# Recognizing an acidic surface on a bacterial acetyltransferase

This site on a bacterial acetyltransferase mixes many carboxylates with scattered arginines and exposed hydrophobic side chains. A binder must repay the cost of stripping water from these charges while fitting the nonpolar patches between them. The binder here is an antibody Fv, numbered sequentially along each chain. All structures are modeled, so every effect on binding is a prediction rather than a measurement.

Target sequence: MTDLRFDFIDPRHPLYEGELELRFRVLREPLGHAREDVKFPFENESLHLVAHAGGVVQGCVLFNPEDAHSGRLFQMAVLPSLQGKGLGAKLVRALEDELRKRGFRHVHLHARAPVVPFYERLGYAVYDEPFVEVGIPHRHMQRDL

Starting Fv: VH: QVQLQESGPGLVKPSETLSLTCTVSGFSVFFGGLHWVRQAPGKGLEWLGVIYSNGDAIYNTPFTSRLTISVDTSKNQFSLKLSSVTAADTAVYYCARSNNGAFAHWGQGTLVTVSS VL: EIVLTQSPDFQSVTPKEKVTITCRASQSVKKYLHWYQQKPDQSPKLLIKHASTLASGIPSRFSGSGSGTDFTLTINSLEAEDAATYYCQQSGKDPFTFGQGTKLEIK

The two are predicted to dock like this:
């Protein structure tokens, strides 16, 4: 059994293509979107955290700084076979630890409705009105670090 | 608060290299896109290129052979070198920082004149 | 390369009037279109990001709309201080590009 590692990467890293494939499989393919729809224009401005073993990306989460102290958590994805086993929580906590070191104090996110309870258990609170993003119901959620 | 300030020679001779530095304070050059934009007298804004913290640089097509953008994280600075300049390169040069592709922070701009 | 074409190139306007400036992209930039104000001898100032989000500290008389290829900047009840040149800029595809600018004068 290969040990799971958590690493911050950028778009030049060998694991980046695996991250894109995971994001496609979990977040885009179920919506009928193309692989070309995975990347944002600001990939290079974001922090990318990946959980990986044996060269395989098993989970990821991204953070996009919005100002010196706050930003948006997004692109949270875990391989379906590994969902519900605590990997997502480990990703969020590892990201939060790094964000605190970098001086961030506030995180917000757009949670798909079924995963709101997951973020609530991690200390995020719903705010503002429900909304639709990529054709799916979402909630605004936020946390002080 | 984030501040950017351009510095460098205001006069450059034709065929030489224009070299500018942008000093960033209130935020690390490690985050966001770090851009150069110029404006010839009486003309519009022209995007020159960007560098990101991982060293990736993207240059506007006309400048790919002459332009180099680099970052010095230890000095919290990034720089522009434009080789083989002509009078057409006379412009106000701005450094700017992007957040999700938008330029919320701009330097004051510095005029560079290319003349003998 | 994505070409941004603004309209009009120039407009002379009376204070308190509503002003509309358009920006058309040669191909879709989705919502990744931004608007700037530049006064003489000053750096550009971000007004609107991502088509419709008002930048910090910008008066509510400014608004943006559109997506894809057609975008609009609106100034409701023009103030004298709004005399400036306005630029759109896209970040949907590299290289980033600017529109040619719209100069706004106050009568």
């Amino acid at each position: 059994m290969t040990d799971l590692r958590f690493d911050f990467i950028d778009p030049r890293h060998p694991l980046y293509e695996g991250e894109l494939e995971l994001r496609f499989r979990v977040l885009r393919e179920p919506l009928g979107h193309a692989r070309e729809d995975v990347k944002f224009p600001f990939e290079n401005e974001s922090l990318h955290l990946v959980a990986h073993a044996g060269g395989v990306v098993q989970g990821c989460v991204l953070f996009n700084p919005e100002d010196a102290h706050s930003g948006r958590l997004f692109q949270m994805a875990v391989l379906p076979s590994l969902q519900g086993k605590g990997l997502g929580a480990k990703l969020v906590r590892a990201l939060e630890d790094e964000l605190r070191k970098r001086g961030f104090r506030h995180v917000h996110l757009h949670a798909r409705a079924p995963v709101v309870p997951f973020y609530e258990r991690l200390g995020y609170a719903v705010y503002d009105e429900p909304f639709v993003e990529v054709g799916i119901p979402h909630r605004h959620m936020q946390r002080d670090l | 608060q984030v501040q950017l300030q351009e510095s460098g020679p205001g006069l450059v001779k034709p065929s030489e290299t224009l070299s500018l530095t942008c000093t960033v304070s209130g935020f690390s050059v490690f985050f966001g896109g770090l851009h150069w934009v110029r404006q010839a007298p009486g003309k519009g804004l022209e995007w020159l290129g960007v560098i990101y913290s991982n060293g990736d640089a993207i240059y506007n097509t006309p400048f790919t052979s002459r332009l180099t953008i680099s970052v010095d994280t230890s000095k919290n600075q990034f720089s522009l070198k434009l080789s083989s300049v002509t009078a057409a390169d006379t412009a106000v040069y701005y450094c700017a920082r992007s957040n999700n592709g938008a330029f919320a922070h701009w330097g004051q701009g510095t005029l560079v004149t290319v003349s003998s | 390369e994505i070409v941004l074409t603004q309209s009009p190139d120039f407009q002379s306007v009376t204070p308190k009037e509503k002003v509309t400036i358009t920006c058309r992209a040669s191909q879709s930039v989705k919502k990744y279109l931004h608007w700037y104000q530049q006064k003489p001898d000053q750096s550009p100032k971000l007004l609107i990001k991502h088509a419709s989000t008002l930048a910090s500290g910008i008066p509510s008389r400014f608004s943006g709309s559109g997506s894809g290829t057609d975008f609009t900047l609106t100034i409701n009840s023009l103030e004298a201080e709004d005399a400036a040149t306005y630029y759109c800029q896209q970040s949907g595809k590299d290289p980033f590009t600017f529109g040619q600018g719209t100069k706004l004068e106050i009568k």

Each design is built on and compared with the reference, the best design so far.

## Heavy-chain Asn100→Glu

In CDR-H3, Asn100 rests against target Phe42 and hydrogen-bonds to Asn64 and, through its backbone, Glu45. Glutamate here is predicted to improve binding greatly, and the design becomes the reference.

Glu100 keeps those contacts, lies against target Asn64 and forms a salt bridge with Arg72, while heavy-chain Gly101 gains a backbone hydrogen bond to target Glu45. Reach and charge together probably outweigh repulsion from target Glu66 and the loss of heavy-chain Asn99's hydrogen bond to it.

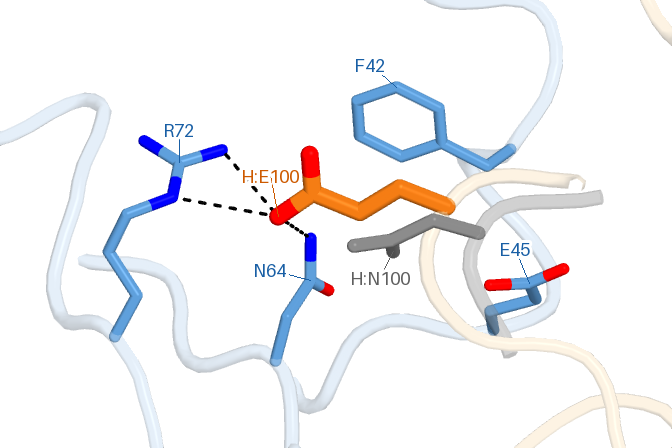
Heavy-chain Asn100→Glu, with the old side chain gray, the new one orange, and target Phe42, Glu45, Asn64 and Arg72 blue. Dashes in these pictures mark polar contacts in a single prediction; a bond that most other predictions lack is treated as absent in the text.

## Heavy-chain Leu34→Trp

Leu34 in CDR-H1 makes no lasting target contact. Tryptophan leaves predicted affinity about the same, and the reference stands. The indole also finds no steady partner, although heavy-chain Phe27 gains contact with target Asp67.

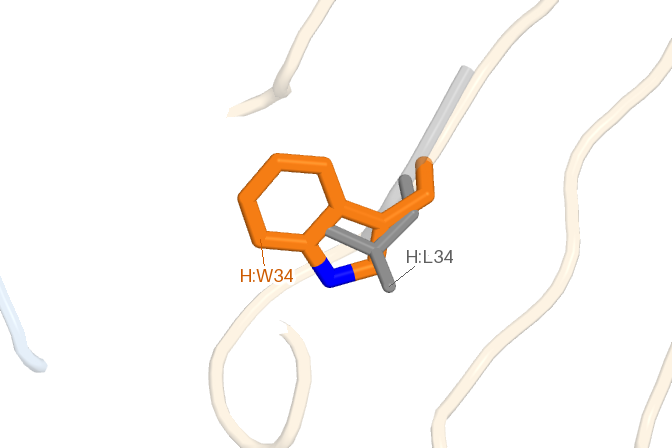
Heavy-chain Leu34→Trp, with no target residue near enough to draw.

## Heavy-chain Ser98→Arg, Asn99→Tyr and Glu100→Val

Along CDR-H3, Ser98 hydrogen-bonds to target Glu45, Asn99 touches target Glu66, and Glu100 pairs with target Arg72. Replacing all three gives a far poorer predicted binder.

The Fv docks differently, with Arg98 at target Asp67, Tyr99 at target Tyr127 and Asp128, and Val100 grazing target Glu66. These contacts apparently cannot replace the original polar network.

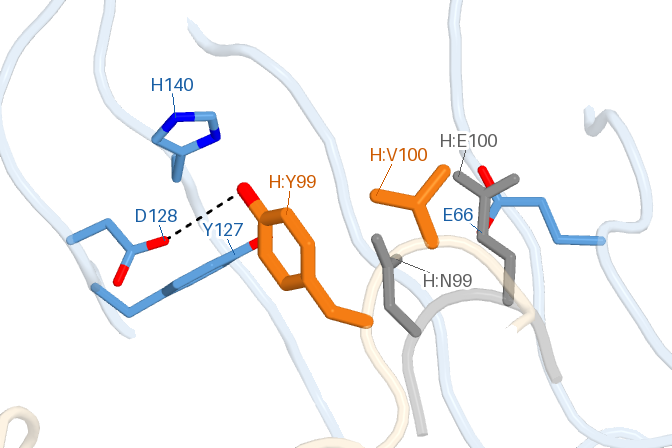
Heavy-chain Glu100→Val and Asn99→Tyr near target Glu66, Tyr127, Asp128 and His140, with the old binder overlaid on the new pose.

## Heavy-chain Tyr52→Phe, Asn54→Gln and Gly101→Ala

In CDR-H2, Tyr52 lies against target Asn44 and Glu45, and Asn54 against target Asp10 and Arg12. Gly101 bonds to target Glu45. This design comes out far behind in the prediction.

Ala101 keeps its backbone bond and Gln54 bonds to target Asp10, but the Fv shifts. Phe52 loses target Glu45, Gln54 loses target Arg12, and heavy-chain Glu100 stops hydrogen-bonding to target Asn64. The shift may explain the cost, though no mutation is isolated.

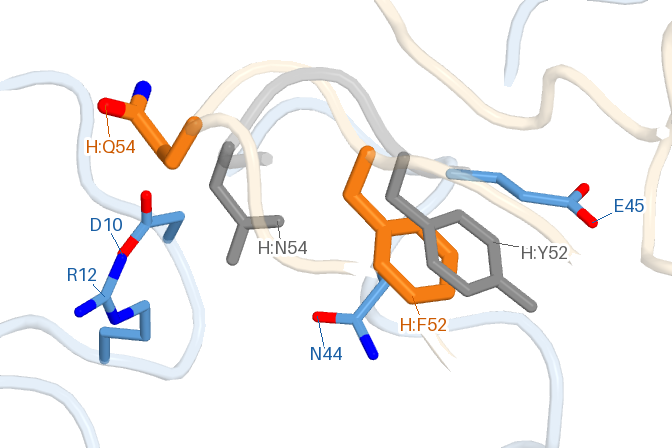
Heavy-chain Tyr52→Phe and Asn54→Gln beside target Asp10, Arg12, Asn44 and Glu45.

## Heavy-chain Glu100→Ser

Glu100 spans target Phe42, Asn64 and Arg72. With serine, predicted affinity is much lower. Ser100 retains the hydrogen bonds and the Phe42 contact, suggesting that the missing salt bridge and close fit against Asn64 matter.

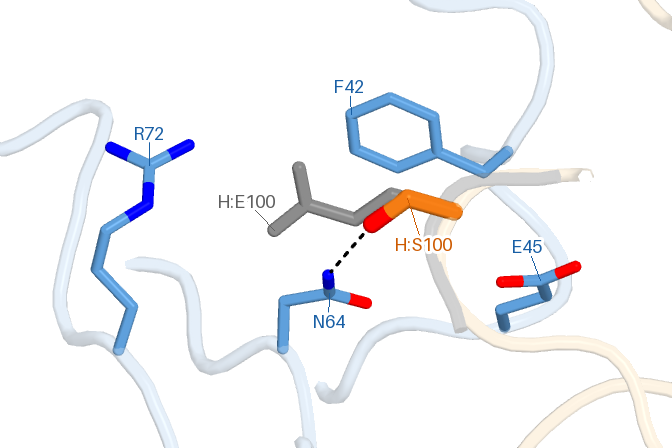
Heavy-chain Glu100→Ser with target Phe42, Glu45, Asn64 and Arg72.

## Heavy-chain Gly26→Ala, Tyr52→Asn and Asn54→Pro

Gly26 in CDR-H1 skims target Ala68, Tyr52 covers target Asn44 and Glu45, and Asn54 makes a backbone hydrogen bond to target Arg12. Together, the mutations are predicted to impair binding.

Ala26 changes little, but Asn52 reaches only target Asn44, Pro54 scarcely meets target Arg12, and heavy-chain Gly101 loses its backbone bond. Sparser CDR-H2 contact is a plausible cause.

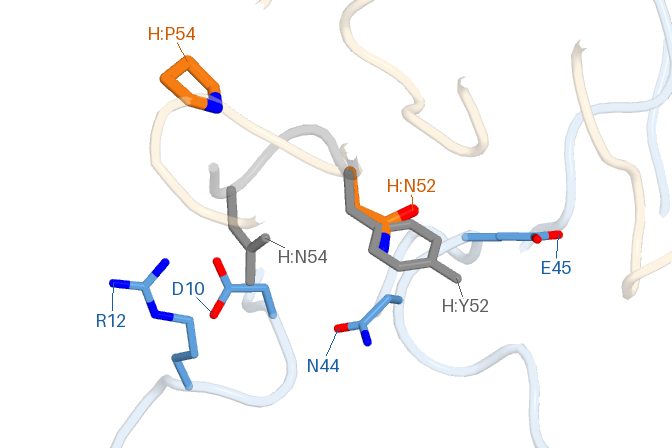
Heavy-chain Tyr52→Asn and Asn54→Pro beside target Asp10, Arg12, Asn44 and Glu45.

## Heavy-chain Gly33→Ala, Glu100→Ile and Phe103→Leu

Gly33 brushes target Glu45, Glu100 pairs with target Arg72, and Phe103 has no persistent target partner. The combination is predicted to be very harmful. No reliable binding geometry emerges, so contacts cannot explain the result, although isoleucine cannot form a salt bridge.

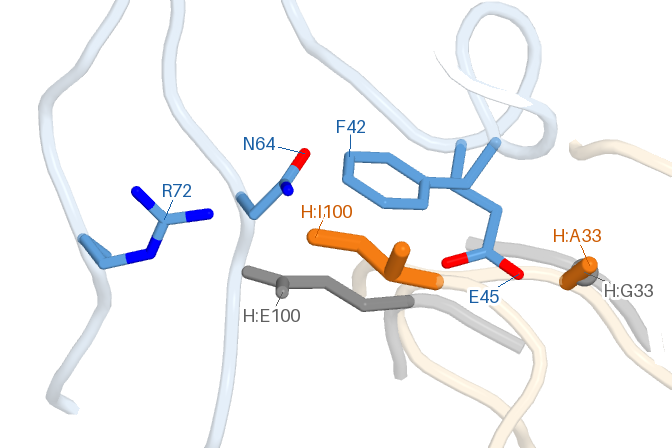
Heavy-chain Glu100→Ile and Gly33→Ala, placed on the reference pose near target Phe42, Glu45, Asn64 and Arg72.

## Heavy-chain Phe31→Met, Asp56→Ala and Glu100→Arg

Phe31 in CDR-H1 nestles against target Pro65, Arg102 and Phe104, while Asp56 and Glu100 pair with target Arg12 and Arg72, respectively. This design is a poorer predicted binder.

Both salt bridges disappear, and Met31 touches target Pro65 and Ala68. Arg100 still lies along target Phe42 and Asn64 and now pairs with Glu66, which may cushion the loss.

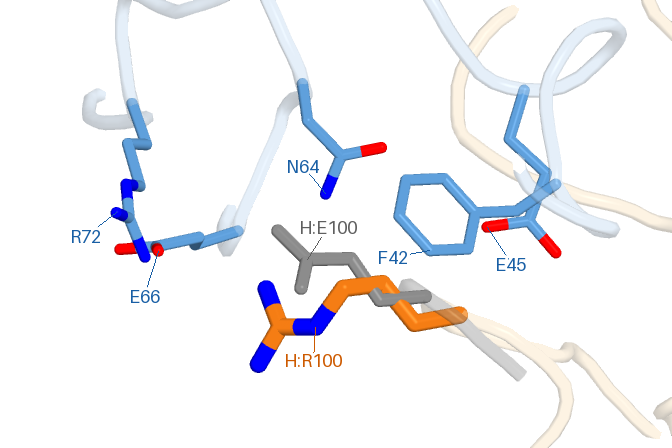
Heavy-chain Glu100→Arg with target Phe42, Glu45, Asn64, Glu66 and Arg72.

## Heavy-chain Phe30→Tyr, Arg97→Lys and Gly101→Gln

Phe30 has no regular target contact, Arg97 hydrogen-bonds to the target backbone at Pro65 and Glu66, and Gly101 bonds to target Glu45. Predicted affinity is far lower after these mutations.

Tyr30 grazes target Arg102. Gln101 adds contacts with target Pro41 and Phe42, but light-chain Tyr32 loses Phe42, and Lys97 lacks arginine's hydrogen bonds. Crowding and loss of the guanidinium group may both contribute.

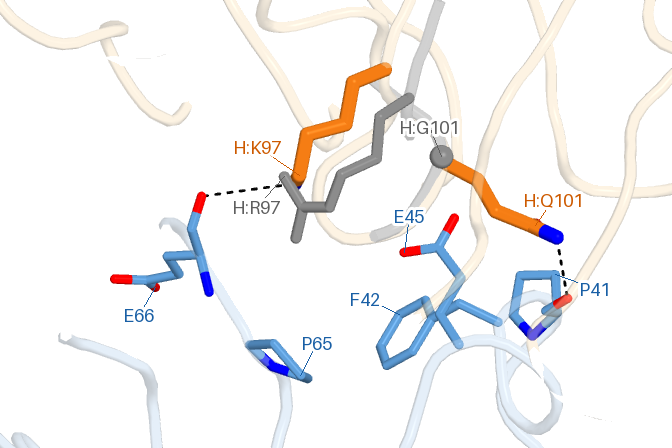
Heavy-chain Gly101→Gln and Arg97→Lys near target Pro41, Phe42, Glu45, Pro65 and Glu66.

## Heavy-chain Phe30→Glu, Ser98→Lys and Gly101→Tyr

Ser98 and Gly101 both hydrogen-bond to target Glu45, whereas Phe30 lacks a steady partner. The mutations are predicted to impair binding severely.

In a different orientation, Lys98 pairs with target Glu66 and Asp67, Tyr101 bonds to target Asn64, and Glu30 stays unengaged. The larger CDR-H3 side chains probably fit the original arrangement poorly.

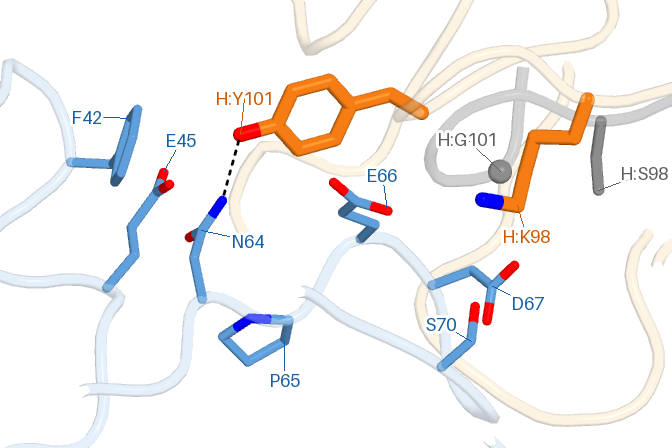
Heavy-chain Gly101→Tyr and Ser98→Lys near target Phe42, Glu45, Asn64, Glu66 and Asp67, with the old binder overlaid on the new pose.

## Heavy-chain Glu100→Asp

Glu100 lies against target Asn64 and pairs with Arg72; aspartate offers the same charge on a shorter arm. The design comes out far behind in the prediction.

Asp100 keeps the salt bridge and hydrogen bonds, but loses the snug fit against target Asn64 and brings its charge near Glu45 as well as Glu66. Placement of the carboxylate therefore appears critical.

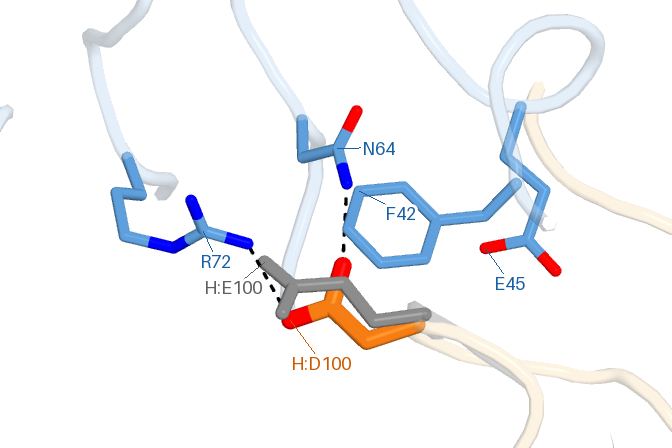
Heavy-chain Glu100→Asp with target Phe42, Glu45, Asn64 and Arg72.

## Heavy-chain Gly26→Ile and Glu100→Ser, light-chain Tyr32→Met

Gly26 skims target Ala68, Glu100 pairs with target Arg72, and light-chain Tyr32 covers target Pro41 and Phe42. Their replacement yields a much poorer predicted binder.

The Fv repositions, with Ser100 at target Glu66, Met32 at target Glu66 and Asp67, and Ile26 unengaged. Serine alone is already costly, so the others' share is unclear.

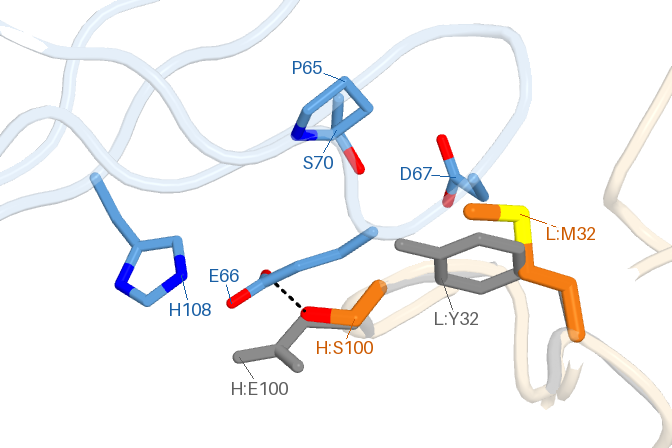
Heavy-chain Glu100→Ser and light-chain Tyr32→Met near target Pro65, Glu66 and Asp67, with the old binder overlaid on the new pose.

## Heavy-chain Phe31→Leu, Ala57→Thr and Ala104→Arg

Phe31 touches target Pro65, Arg102 and Phe104, while neither alanine makes lasting contact. This design comes out ahead in the prediction and becomes the reference.

Leu31 settles against target Leu47 and Pro65, and Thr57 remains unengaged. Arg104 in CDR-H3 forms a salt bridge with target Asp67 and bonds to the Glu66 backbone. Complementing this acidic stretch plausibly helps, but the mutations share the credit.

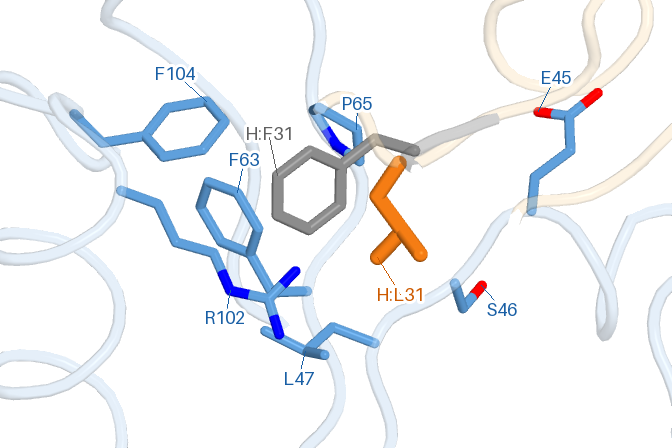
Heavy-chain Phe31→Leu near target Leu47, Pro65, Arg102 and Phe104.

## Heavy-chain Phe30→Ser, Leu34→Trp and Phe103→Leu

None of these residues contacts the target consistently. Mutating them together is predicted to be helpful, and all three mutations enter the reference.

Ser30 merely brushes target Arg102, and the other two remain unengaged. However, heavy-chain Phe27 gains target Phe104, and heavy-chain Asn99 bonds to target Asn64. Heavy-chain Glu100 now uses its backbone to bond to Asn64 and no longer sits close to target Glu66's charge. The benefit is probably indirect, through loop positioning.

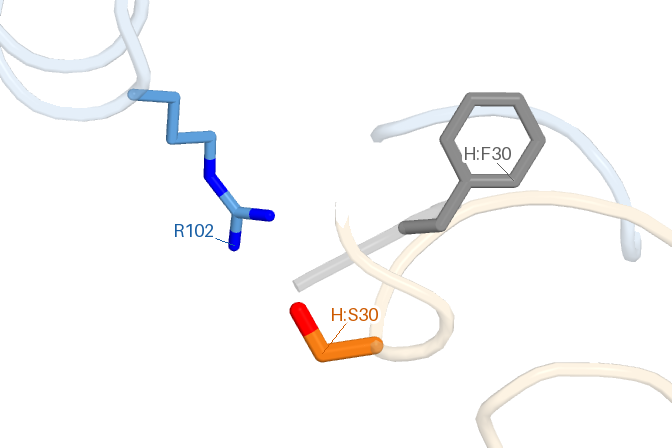
Heavy-chain Phe30→Ser near target Arg102, with the old binder overlaid on the new pose.

## Heavy-chain Leu31→Phe, Gly32→Ile and Asn99→Tyr

Leu31 meets target Leu47, Pro65 and Phe104, Gly32 skims target Asn44 and Glu45, and Asn99 bonds to target Asn64 and the Pro65 backbone. These mutations are predicted to be strongly harmful, and the reference stands.

Phe31 reaches target Arg102, Ile32 touches target Glu45 and Pro65, and Tyr99 bonds to target Glu66. Yet heavy-chain His105 loses its packing against target Asp67, and light-chain Lys31 its salt bridge with target Glu133. Added bulk may disturb the wider fit.

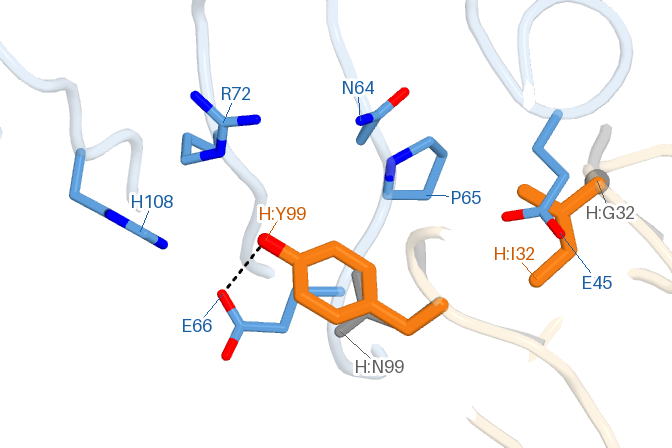
Heavy-chain Asn99→Tyr and Gly32→Ile near target Glu45, Asn64, Pro65 and Glu66.

## What the site asks of a binder

The best design is a far better predicted binder than the start. It carries heavy-chain Phe30→Ser, Phe31→Leu, Leu34→Trp, Ala57→Thr, Asn100→Glu, Phe103→Leu and Ala104→Arg.

Final Fv: VH: QVQLQESGPGLVKPSETLSLTCTVSGFSVSLGGWHWVRQAPGKGLEWLGVIYSNGDTIYNTPFTSRLTISVDTSKNQFSLKLSSVTAADTAVYYCARSNEGALRHWGQGTLVTVSS VL: EIVLTQSPDFQSVTPKEKVTITCRASQSVKKYLHWYQQKPDQSPKLLIKHASTLASGIPSRFSGSGSGTDFTLTINSLEAEDAATYYCQQSGKDPFTFGQGTKLEIK

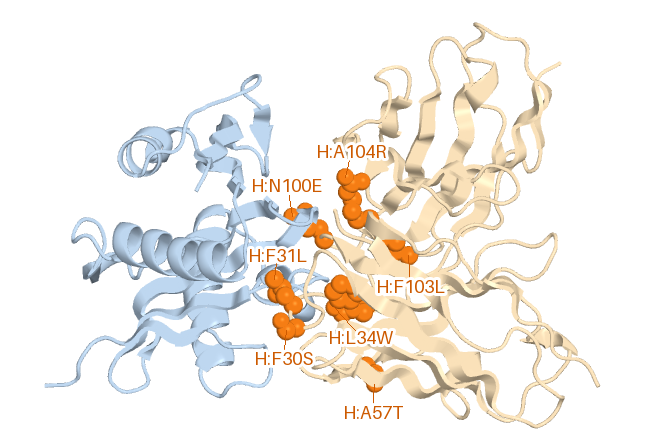
The final complex, with the target pale blue, the binder pale orange and side chains that differ from the start as orange spheres.

The predictions most clearly favor glutamate at heavy-chain position 100, long enough to lie against target Phe42 and Asn64 while pairing with Arg72. Evidence elsewhere comes from combined mutations and modeled contacts. It favors small heavy-chain Ser98 and Gly101 beside target Glu45, and hydrogen-bonding heavy-chain Arg97, Asn99, Arg104 and His105 along target Asn64 to Asp67.

Around this center, nonpolar heavy-chain Phe27 and Leu31 cover target Pro65 and Phe104, heavy-chain Tyr52 covers target Asn44 and Glu45, and light-chain Tyr32 covers target Pro41 and Phe42. Heavy-chain Asp56 complements target Arg12, as light-chain Lys30 and Lys31 do target Asp37 and Glu133.

The predictions disfavor shortening heavy-chain residue 100, thinning the CDR-H2 contacts, and combinations that add bulk at heavy-chain positions 32, 98, 99 or 101, even when the larger side chains make new contacts.